A lysine on a helix, right beside an aspartate, placed opposite charges side by side in the site addressed here. The target was a response regulator from Pedobacter, possibly a single domain of that protein, and the binder was a nanobody, numbered sequentially rather than by an antibody scheme.

Target sequence: MRKVLIIEDDIDILNVMTTILKDSYHVLPISSPRQWKNDVEEFQPDIAIIDVHLGDEDGINICRELKSNSKTSHIKLVVTSALVIQPERLKEYCDAYLEKPFEIDNFTEIIEDVQLK

Starting nanobody: QVQLVETGGGLVQAGGSLRLSCAASGNIDSNFIRGWYRQAPGKQRELVAAIVGSGYTLYADSVQGRFTISRDNAKNAVYLQMNSLTPEDTAVYFCNALLVGVGSRGGPQDYWGQGTQVTVSS

Predicted starting complex, target first:
Amino acid sequence: MRKVLIIEDDIDILNVMTTILKDSYHVLPISSPRQWKNDVEEFQPDIAIIDVHLGDEDGINICRELKSNSKTSHIKLVVTSALVIQPERLKEYCDAYLEKPFEIDNFTEIIEDVQLK
Amino acid sequence: QVQLVETGGGLVQAGGSLRLSCAASGNIDSNFIRGWYRQAPGKQRELVAAIVGSGYTLYADSVQGRFTISRDNAKNAVYLQMNSLTPEDTAVYFCNALLVGVGSRGGPQDYWGQGTQVTVSS
């Protein structure tokens, strides 16, 4: 199974995403980005789902670092947000965008589609 | 360990209703995500409904508005009320208990019941 890392500080949303994905993927849910580099290194994800707003941390900066490092640039990045974001600006930093709130089928489709890119 | 037992399955006419129950025993508390899954013959198991620790619920699009998940923490039980049933709902229904983030950064751990058959005739 493909491996999915989720970085989301809202525990309900983290639990929802984990519940949806657990039968199809190996999921590592984390609620704090404080050690995200270690989490990525140890887990070796194929896909990372990263909330834009992680308290004091900016999820876009995590995406930028992952894309700029040759050891992690292969990871498919899905950015999530409750705010409307101009998706054309996000293409430099991520492979897909998921608006919150979301439906199960749309969430699943985005995760499946990002693996094809 | 956690043990889950489903009851309430059976044969019902299209348009009818059933209520499934899932009793839990063992080291289970309100922090577990409780869910219902179903598997039709020759198909992959799919999520039907779940209720997270805070009481937030989620549903598969195909059952939204017809099925309701609920929880009784005092009895360690979850229920699935299934209304307006169609033959497409015919499956073995399994309850699930899931603990996310238990201890270290390991993945989620879950437990499954043995399943209960629901058959909807046209």

All structures and binding outcomes below were computed, and none was measured.

In the starting model, that lysine, Lys22, met the binder's Tyr37 and Asp110, while the target's Asp23 paired with binder Arg45. CDR2 lay over the target's Asp12 and Val16, and CDR3 reached its Thr18 and Pro29. Each step introduced substitutions into the parent sequence, meaning the best design up to that point, and was compared with it.

## Step 1: positions 96 and 98

The p.Asn96Thr/p.Leu98Ser variant was predicted to bind much more weakly and was dropped. In the parent's CDR3, Leu98 had rested against the target's Thr19 and Lys22, and Asn96 had only grazed Lys22. The variant could not be placed reliably on the target. Replacing a nonpolar side chain with a small hydroxyl may have removed support, although the two substitutions were not separated.

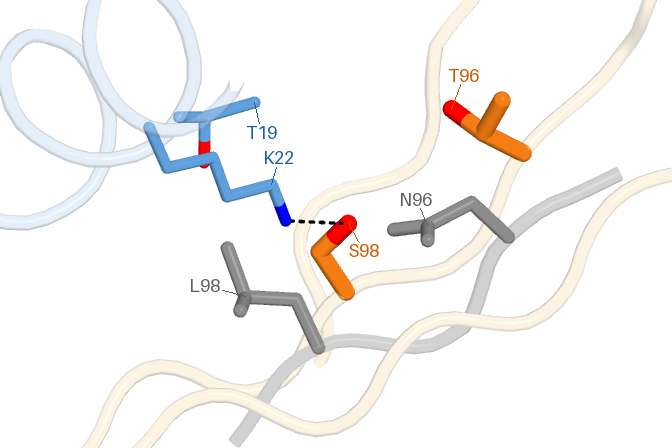
The p.Asn96Thr/p.Leu98Ser sites near target Thr19 and Lys22, with old side chains gray, new ones orange and target residues blue. Only one of the repeated predictions is pictured each time, with dashes for its possible hydrogen bonds; the text goes by what most predictions agree on, which may be fewer bonds.

## Step 2: positions 105 and 108

With p.Arg105Leu/p.Pro108Gly, predicted binding was far weaker, and the parent sequence stayed. Binder Arg105 had lacked a lasting contact, whereas Pro108 had lain against the target's Thr18 and Pro29. No dependable binding arrangement emerged. Glycine gives up both the nonpolar ring and the rigidity of proline, a plausible but unisolated cause.

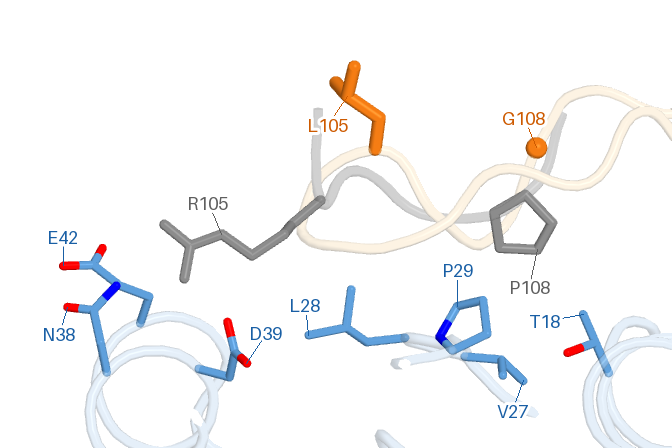
The p.Arg105Leu/p.Pro108Gly sites, with target residues including Thr18, Pro29 and Glu42.

## Step 3: positions 105 and 107

The p.Arg105Tyr/p.Gly107Thr pair left predicted binding essentially unchanged and was not kept. In CDR3, Tyr105 gained a contact with target Glu42, while Thr107 lost the glycine's faint touch on target Val27. These peripheral changes apparently mattered little or offset each other.

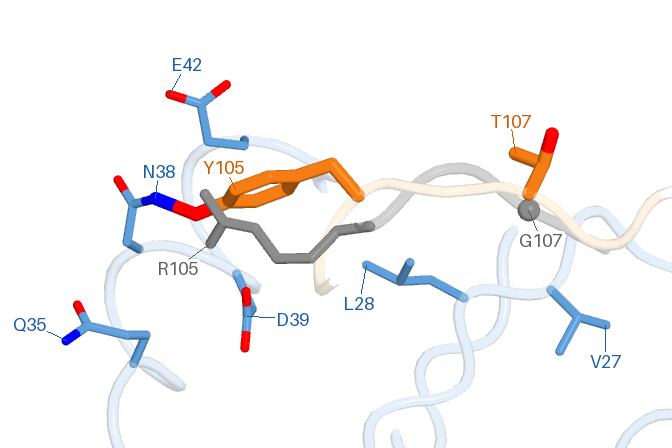
The p.Arg105Tyr/p.Gly107Thr sites, with target residues including Val27 and Glu42.

## Step 4: positions 98 and 110

A design carrying p.Leu98Arg/p.Asp110Gly was predicted to bind much more weakly and was discarded. The nanobody adopted a different orientation. Its Arg98 merely brushed target Val16, abandoning the leucine's contacts with Thr19 and Lys22, and its Gly110 could not replace the aspartate's salt bridge to Lys22. A positive side chain near that lysine, with the compensating acid gone, was probably unfavorable.

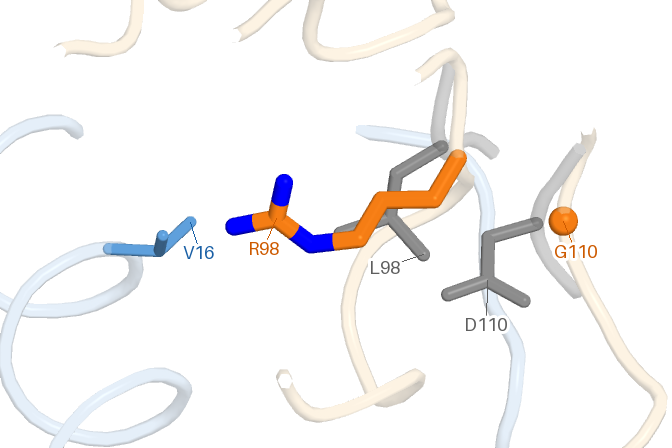
The p.Leu98Arg/p.Asp110Gly sites with target Val16, the old binder overlaid on the new pose.

## Step 5: position 105

The single substitution p.Arg105Val was predicted to tighten binding, and the variant became the parent sequence. Neither side chain at this CDR3 position held a persistent contact, but binder Val102 newly settled against target Leu14. The benefit may therefore have come indirectly, through the shape of the loop.

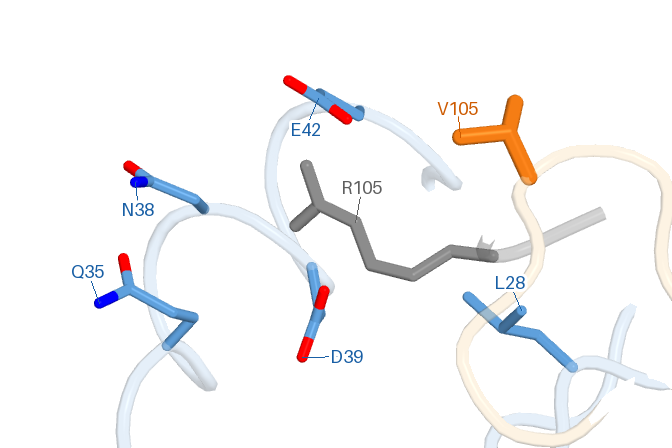
The p.Arg105Val site, with target residues including Leu28, Asp39 and Glu42.

## Step 6: positions 33 and 100

Weaker binding was predicted for p.Ile33Ser/p.Val100Glu, which was set aside. In CDR1, Ser33 only skimmed target Asn15, where isoleucine had made firm contact. In CDR3, Glu100 hydrogen-bonded to Asn15 but gave up the valine's contacts with target Thr18 and Pro29. Binder Leu98 also left target Thr19, and Val102 left Leu14 and Ile30. The new polar bonds, including one from binder Tyr37 to the target's Thr19 backbone, apparently did not repay the lost packing.

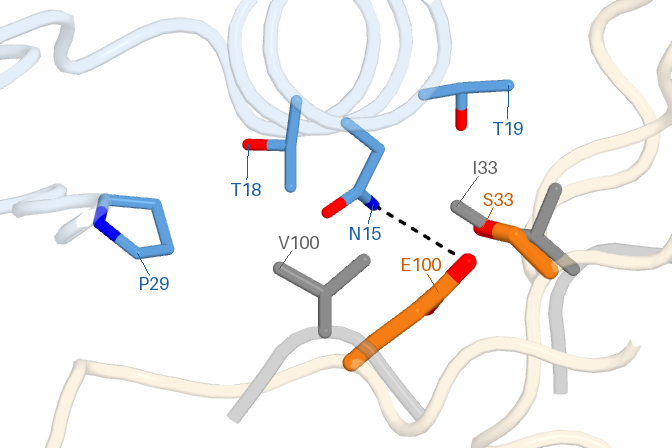
The p.Ile33Ser/p.Val100Glu sites with target Asn15, Thr18, Thr19 and Pro29.

## Step 7: position 104

On its own, p.Ser104Gly was predicted to bind more weakly and was not retained. Both residues made only marginal contact with target Leu28. Elsewhere in CDR3, Pro108 gained target Pro29, but Val100 lost Thr18 and Pro29, and Leu98 lost Thr19. The added flexibility of glycine may have unsettled the loop.

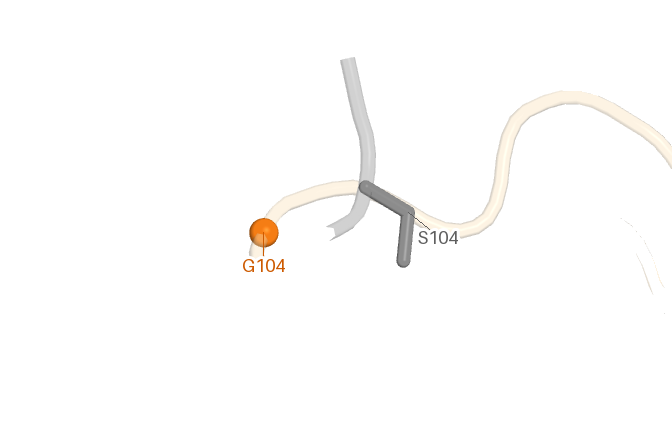
The p.Ser104Gly site, the old binder overlaid on the new pose, with no target residue near enough to draw.

## Step 8: positions 52 and 108

The p.Val52Thr/p.Pro108Ile variant was predicted to bind more tightly and replaced the parent sequence. The nanobody shifted on the target. In CDR2, position 52 moved from target Asn15 to Asp12, a reasonable neighbor for a hydroxyl. In CDR3, Ile108 covered target Thr18 and Pro29, where proline had covered Thr18 and Val27.

The backbone of binder Ser54 gained a hydrogen bond to Asp12, and binder Tyr37 switched its bond from Lys22 to the Thr19 backbone. Binder Ile33 took over from Tyr56 against target Val16, and binder Asp61 moved away from the like charge of target Glu103. The gain could not be assigned to either substitution alone.

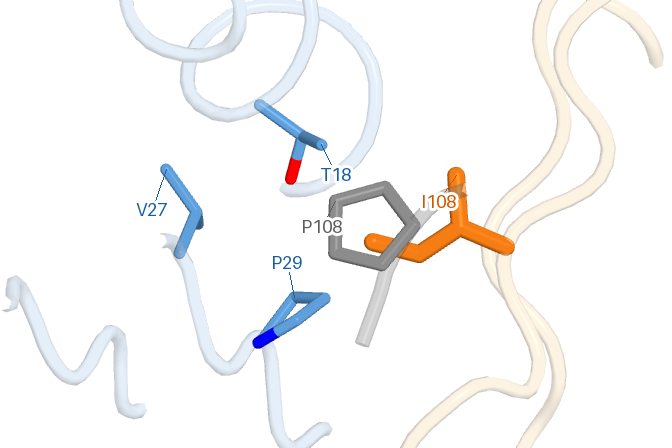
The p.Pro108Ile site with target Thr18, Val27 and Pro29.

## Step 9: positions 57 and 110

For p.Thr57Ser/p.Asp110Leu, predicted binding was about the same, so the parent sequence stood. Position 57 in CDR2 stayed at the fringe of target Glu103. Binder Leu110 still lay against target Lys22 but could form no salt bridge. That lysine exchanged its hydrogen bond with binder Asn96 for one with Tyr37 and came near the like-charged binder Arg45. The salt bridge thus seemed dispensable here, perhaps because leucine suits the lysine's hydrocarbon stem.

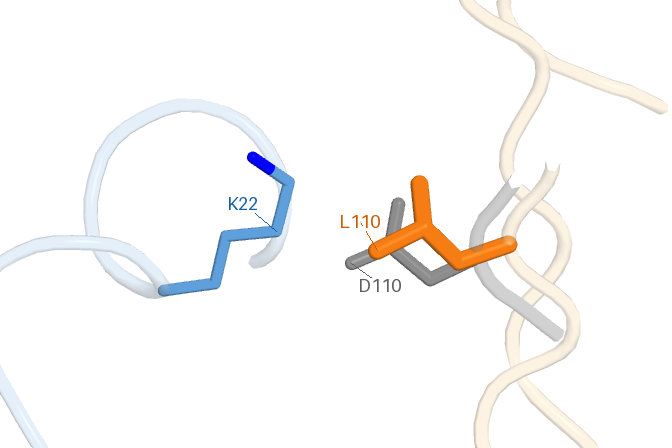
The p.Asp110Leu site with target Lys22.

## Step 10: positions 33 and 99

Introducing p.Ile33Ala/p.Leu99Asn gave tighter predicted binding, and both substitutions were carried forward. In CDR3, Asn99 hydrogen-bonded to target Asn15, which leucine had scarcely reached. In CDR1, Ala33 kept contact with Asn15 but released target Val16, which binder Thr52 took up. The binder's Gly53 backbone bonded to target Asp12, and its Tyr59 formed a main-chain hydrogen bond with target Ile104. Pairing amide with amide while trimming nearby bulk may have let the nanobody seat more closely.

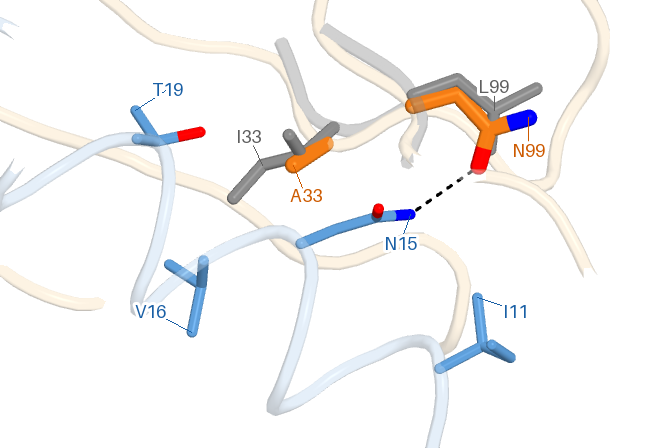
The p.Ile33Ala/p.Leu99Asn sites with target Ile11, Asn15, Val16 and Thr19.

## Step 11: position 103

The p.Gly103Glu substitution made no appreciable difference to predicted binding and was not adopted. Neither residue at this CDR3 position engaged the target consistently, so the added charge probably faced solvent.

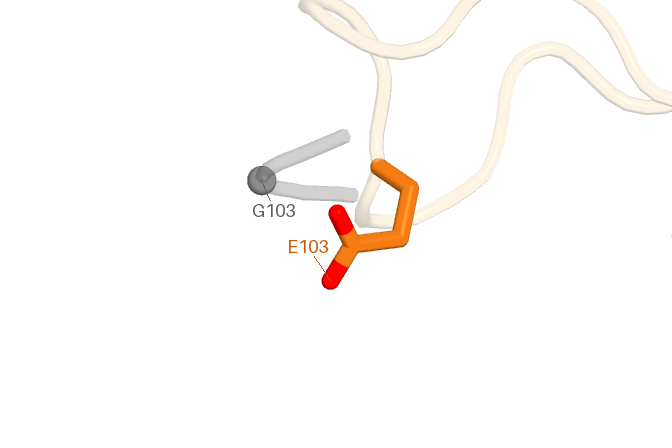
The p.Gly103Glu site, the old binder overlaid on the new pose, with no target residue within drawing range.

## Step 12: position 54

The p.Ser54Thr variant was predicted to bind about as tightly as the parent sequence, which remained in place. In CDR2, threonine preserved the serine's backbone and side-chain hydrogen bonds to target Asp12 and added some packing there. The shared hydroxyl seemed to matter more than the extra methyl group.

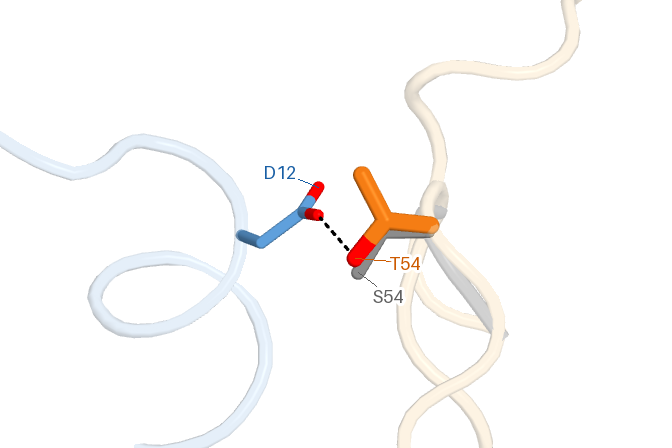
The p.Ser54Thr site with target Asp12.

## Step 13: position 98

Predicted binding weakened with p.Leu98Phe, and leucine was retained. Binder Phe98 met the same target residues, Asn15, Thr18 and Lys22, but the bond from the binder's Gly53 backbone to target Asp12 disappeared. The larger ring may have altered how the nanobody sat, though the local contacts did not explain the loss.

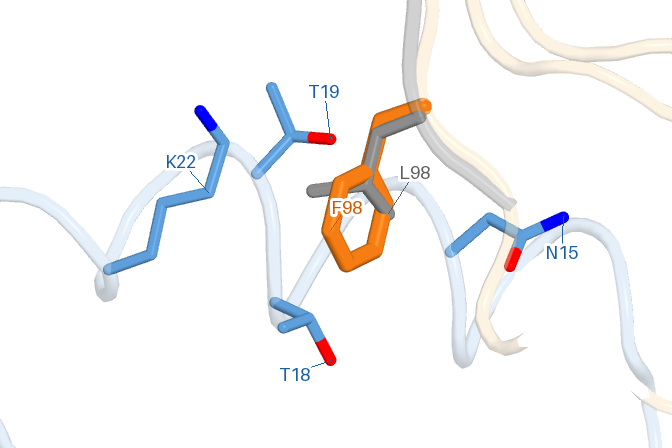
The p.Leu98Phe site with target Asn15, Thr18, Thr19 and Lys22.

## Step 14: positions 31 and 98

The p.Asn31Asp/p.Leu98Pro design was predicted to bind far more weakly and went no further. In CDR1, Asp31 lost the backbone hydrogen bond to target Asn15 and hovered near the like-charged Asp12. In CDR3, Pro98 reached only target Thr19, leaving Asn15, Thr18 and Lys22. Binder Tyr37 and Leu47 lost their hold on Thr19, and Asn96 its bond to Lys22. New contacts with target Ile13, Pro29 and Phe43 evidently did not compensate for the disruption along the helix.

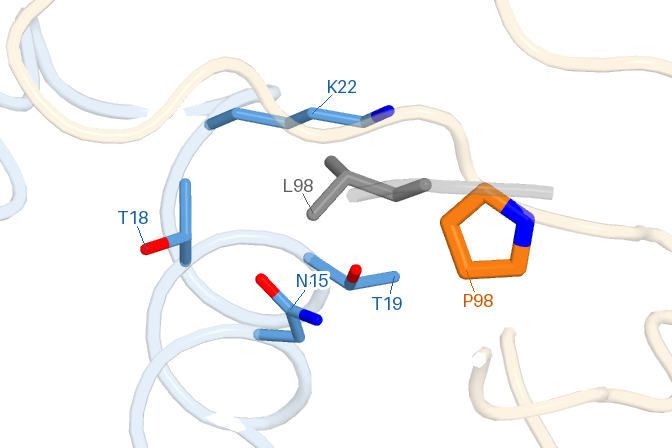
The p.Leu98Pro site with target Asn15, Thr18, Thr19 and Lys22.

## Step 15: positions 53 and 59

With p.Gly53Thr/p.Tyr59Arg in CDR2, the nanobody was predicted to bind more weakly, and the pair was rejected. Binder Thr53 bonded to target Asp12 through its side chain instead of its backbone. Binder Arg59 kept a backbone bond to target Glu103 but lost the one to Ile104, and formed no salt bridge. Binder Asn31 and Asn99 both lost their bonds to target Asn15, suggesting that the close fit had been disturbed.

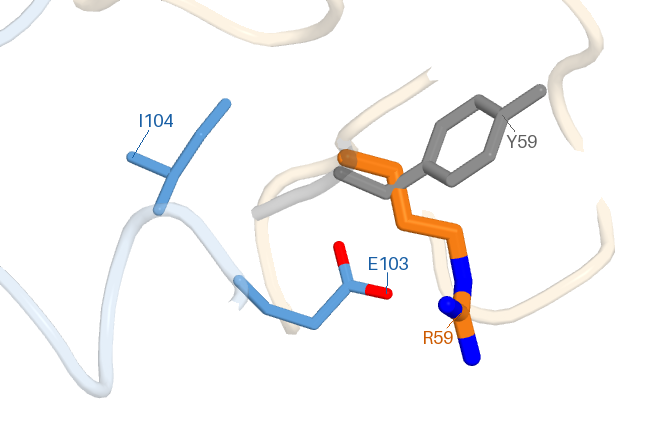
The p.Tyr59Arg site with target Glu103 and Ile104.

## Step 16: positions 52 and 54

Much weaker binding was predicted for p.Thr52Leu/p.Ser54Leu, which was not kept. Binder Leu52 still contacted target Asp12 and Val16, but Leu54 lost the serine's hydrogen bonds to Asp12. Binder Tyr59 also lost its bond to target Ile104, and Leu98 slid from Lys22 toward Thr19. Surrounding a carboxylate with bulky hydrocarbon in place of hydroxyls was the likely cost.

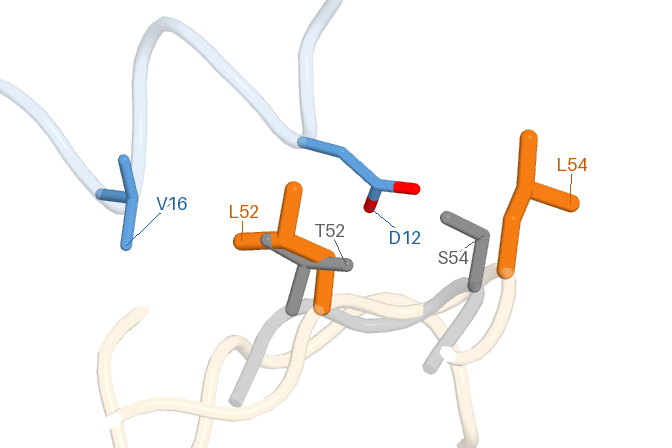
The p.Thr52Leu/p.Ser54Leu sites with target Asp12 and Val16.

## The resulting design

The best design was that of step 10, carrying p.Ile33Ala/p.Val52Thr/p.Leu99Asn/p.Arg105Val/p.Pro108Ile. It was predicted to bind much more tightly than the starting nanobody, with a confidently modelled interface.

Final nanobody: QVQLVETGGGLVQAGGSLRLSCAASGNIDSNFARGWYRQAPGKQRELVAAITGSGYTLYADSVQGRFTISRDNAKNAVYLQMNSLTPEDTAVYFCNALNVGVGSVGGIQDYWGQGTQVTVSS

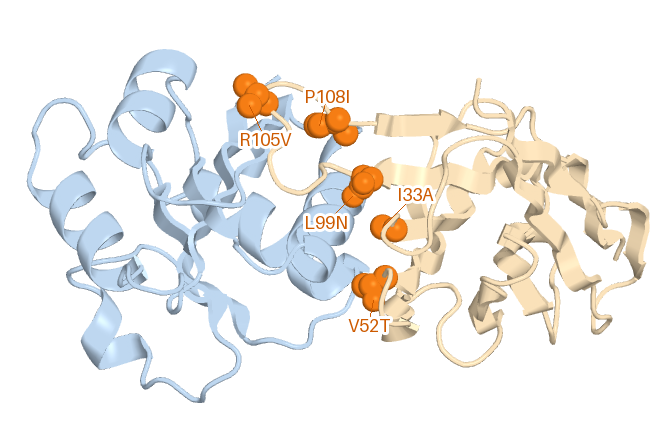
The final complex, with the target pale blue, the binder pale orange and side chains differing from the start as orange spheres.

## What the predictions favored

The predictions favored polar partners for the target's Asp12 and Asn15. Asp12 was served by glycine at binder position 53 and serine or threonine at 54, with Thr52 alongside. Asn15 was met by binder Asn99, the Asn31 and Val100 backbones, and a small Ala33.

Moderately sized aliphatic side chains suited the neighboring surface: binder Leu98 against the target's Asn15, Thr18 and Lys22, Val100 against Leu14 and Pro29, and Ile108 against Thr18 and Pro29. Every variant that replaced Leu98 fared worse, although only phenylalanine was tested alone. Binder Leu47 and Leu58 covered target Ile104, with Tyr59 bonding to its backbone. Target Lys22 accepted either aspartate or leucine at binder position 110, while Asp23 paired with binder Arg45. Away from the contact surface, valine was preferred to arginine at binder position 105.

The models argued against glycine at binder position 104 and, less directly because the substitutions came in pairs, against glycine at 108, charge at 98 or 100, and leucines in place of the hydroxyls facing target Asp12.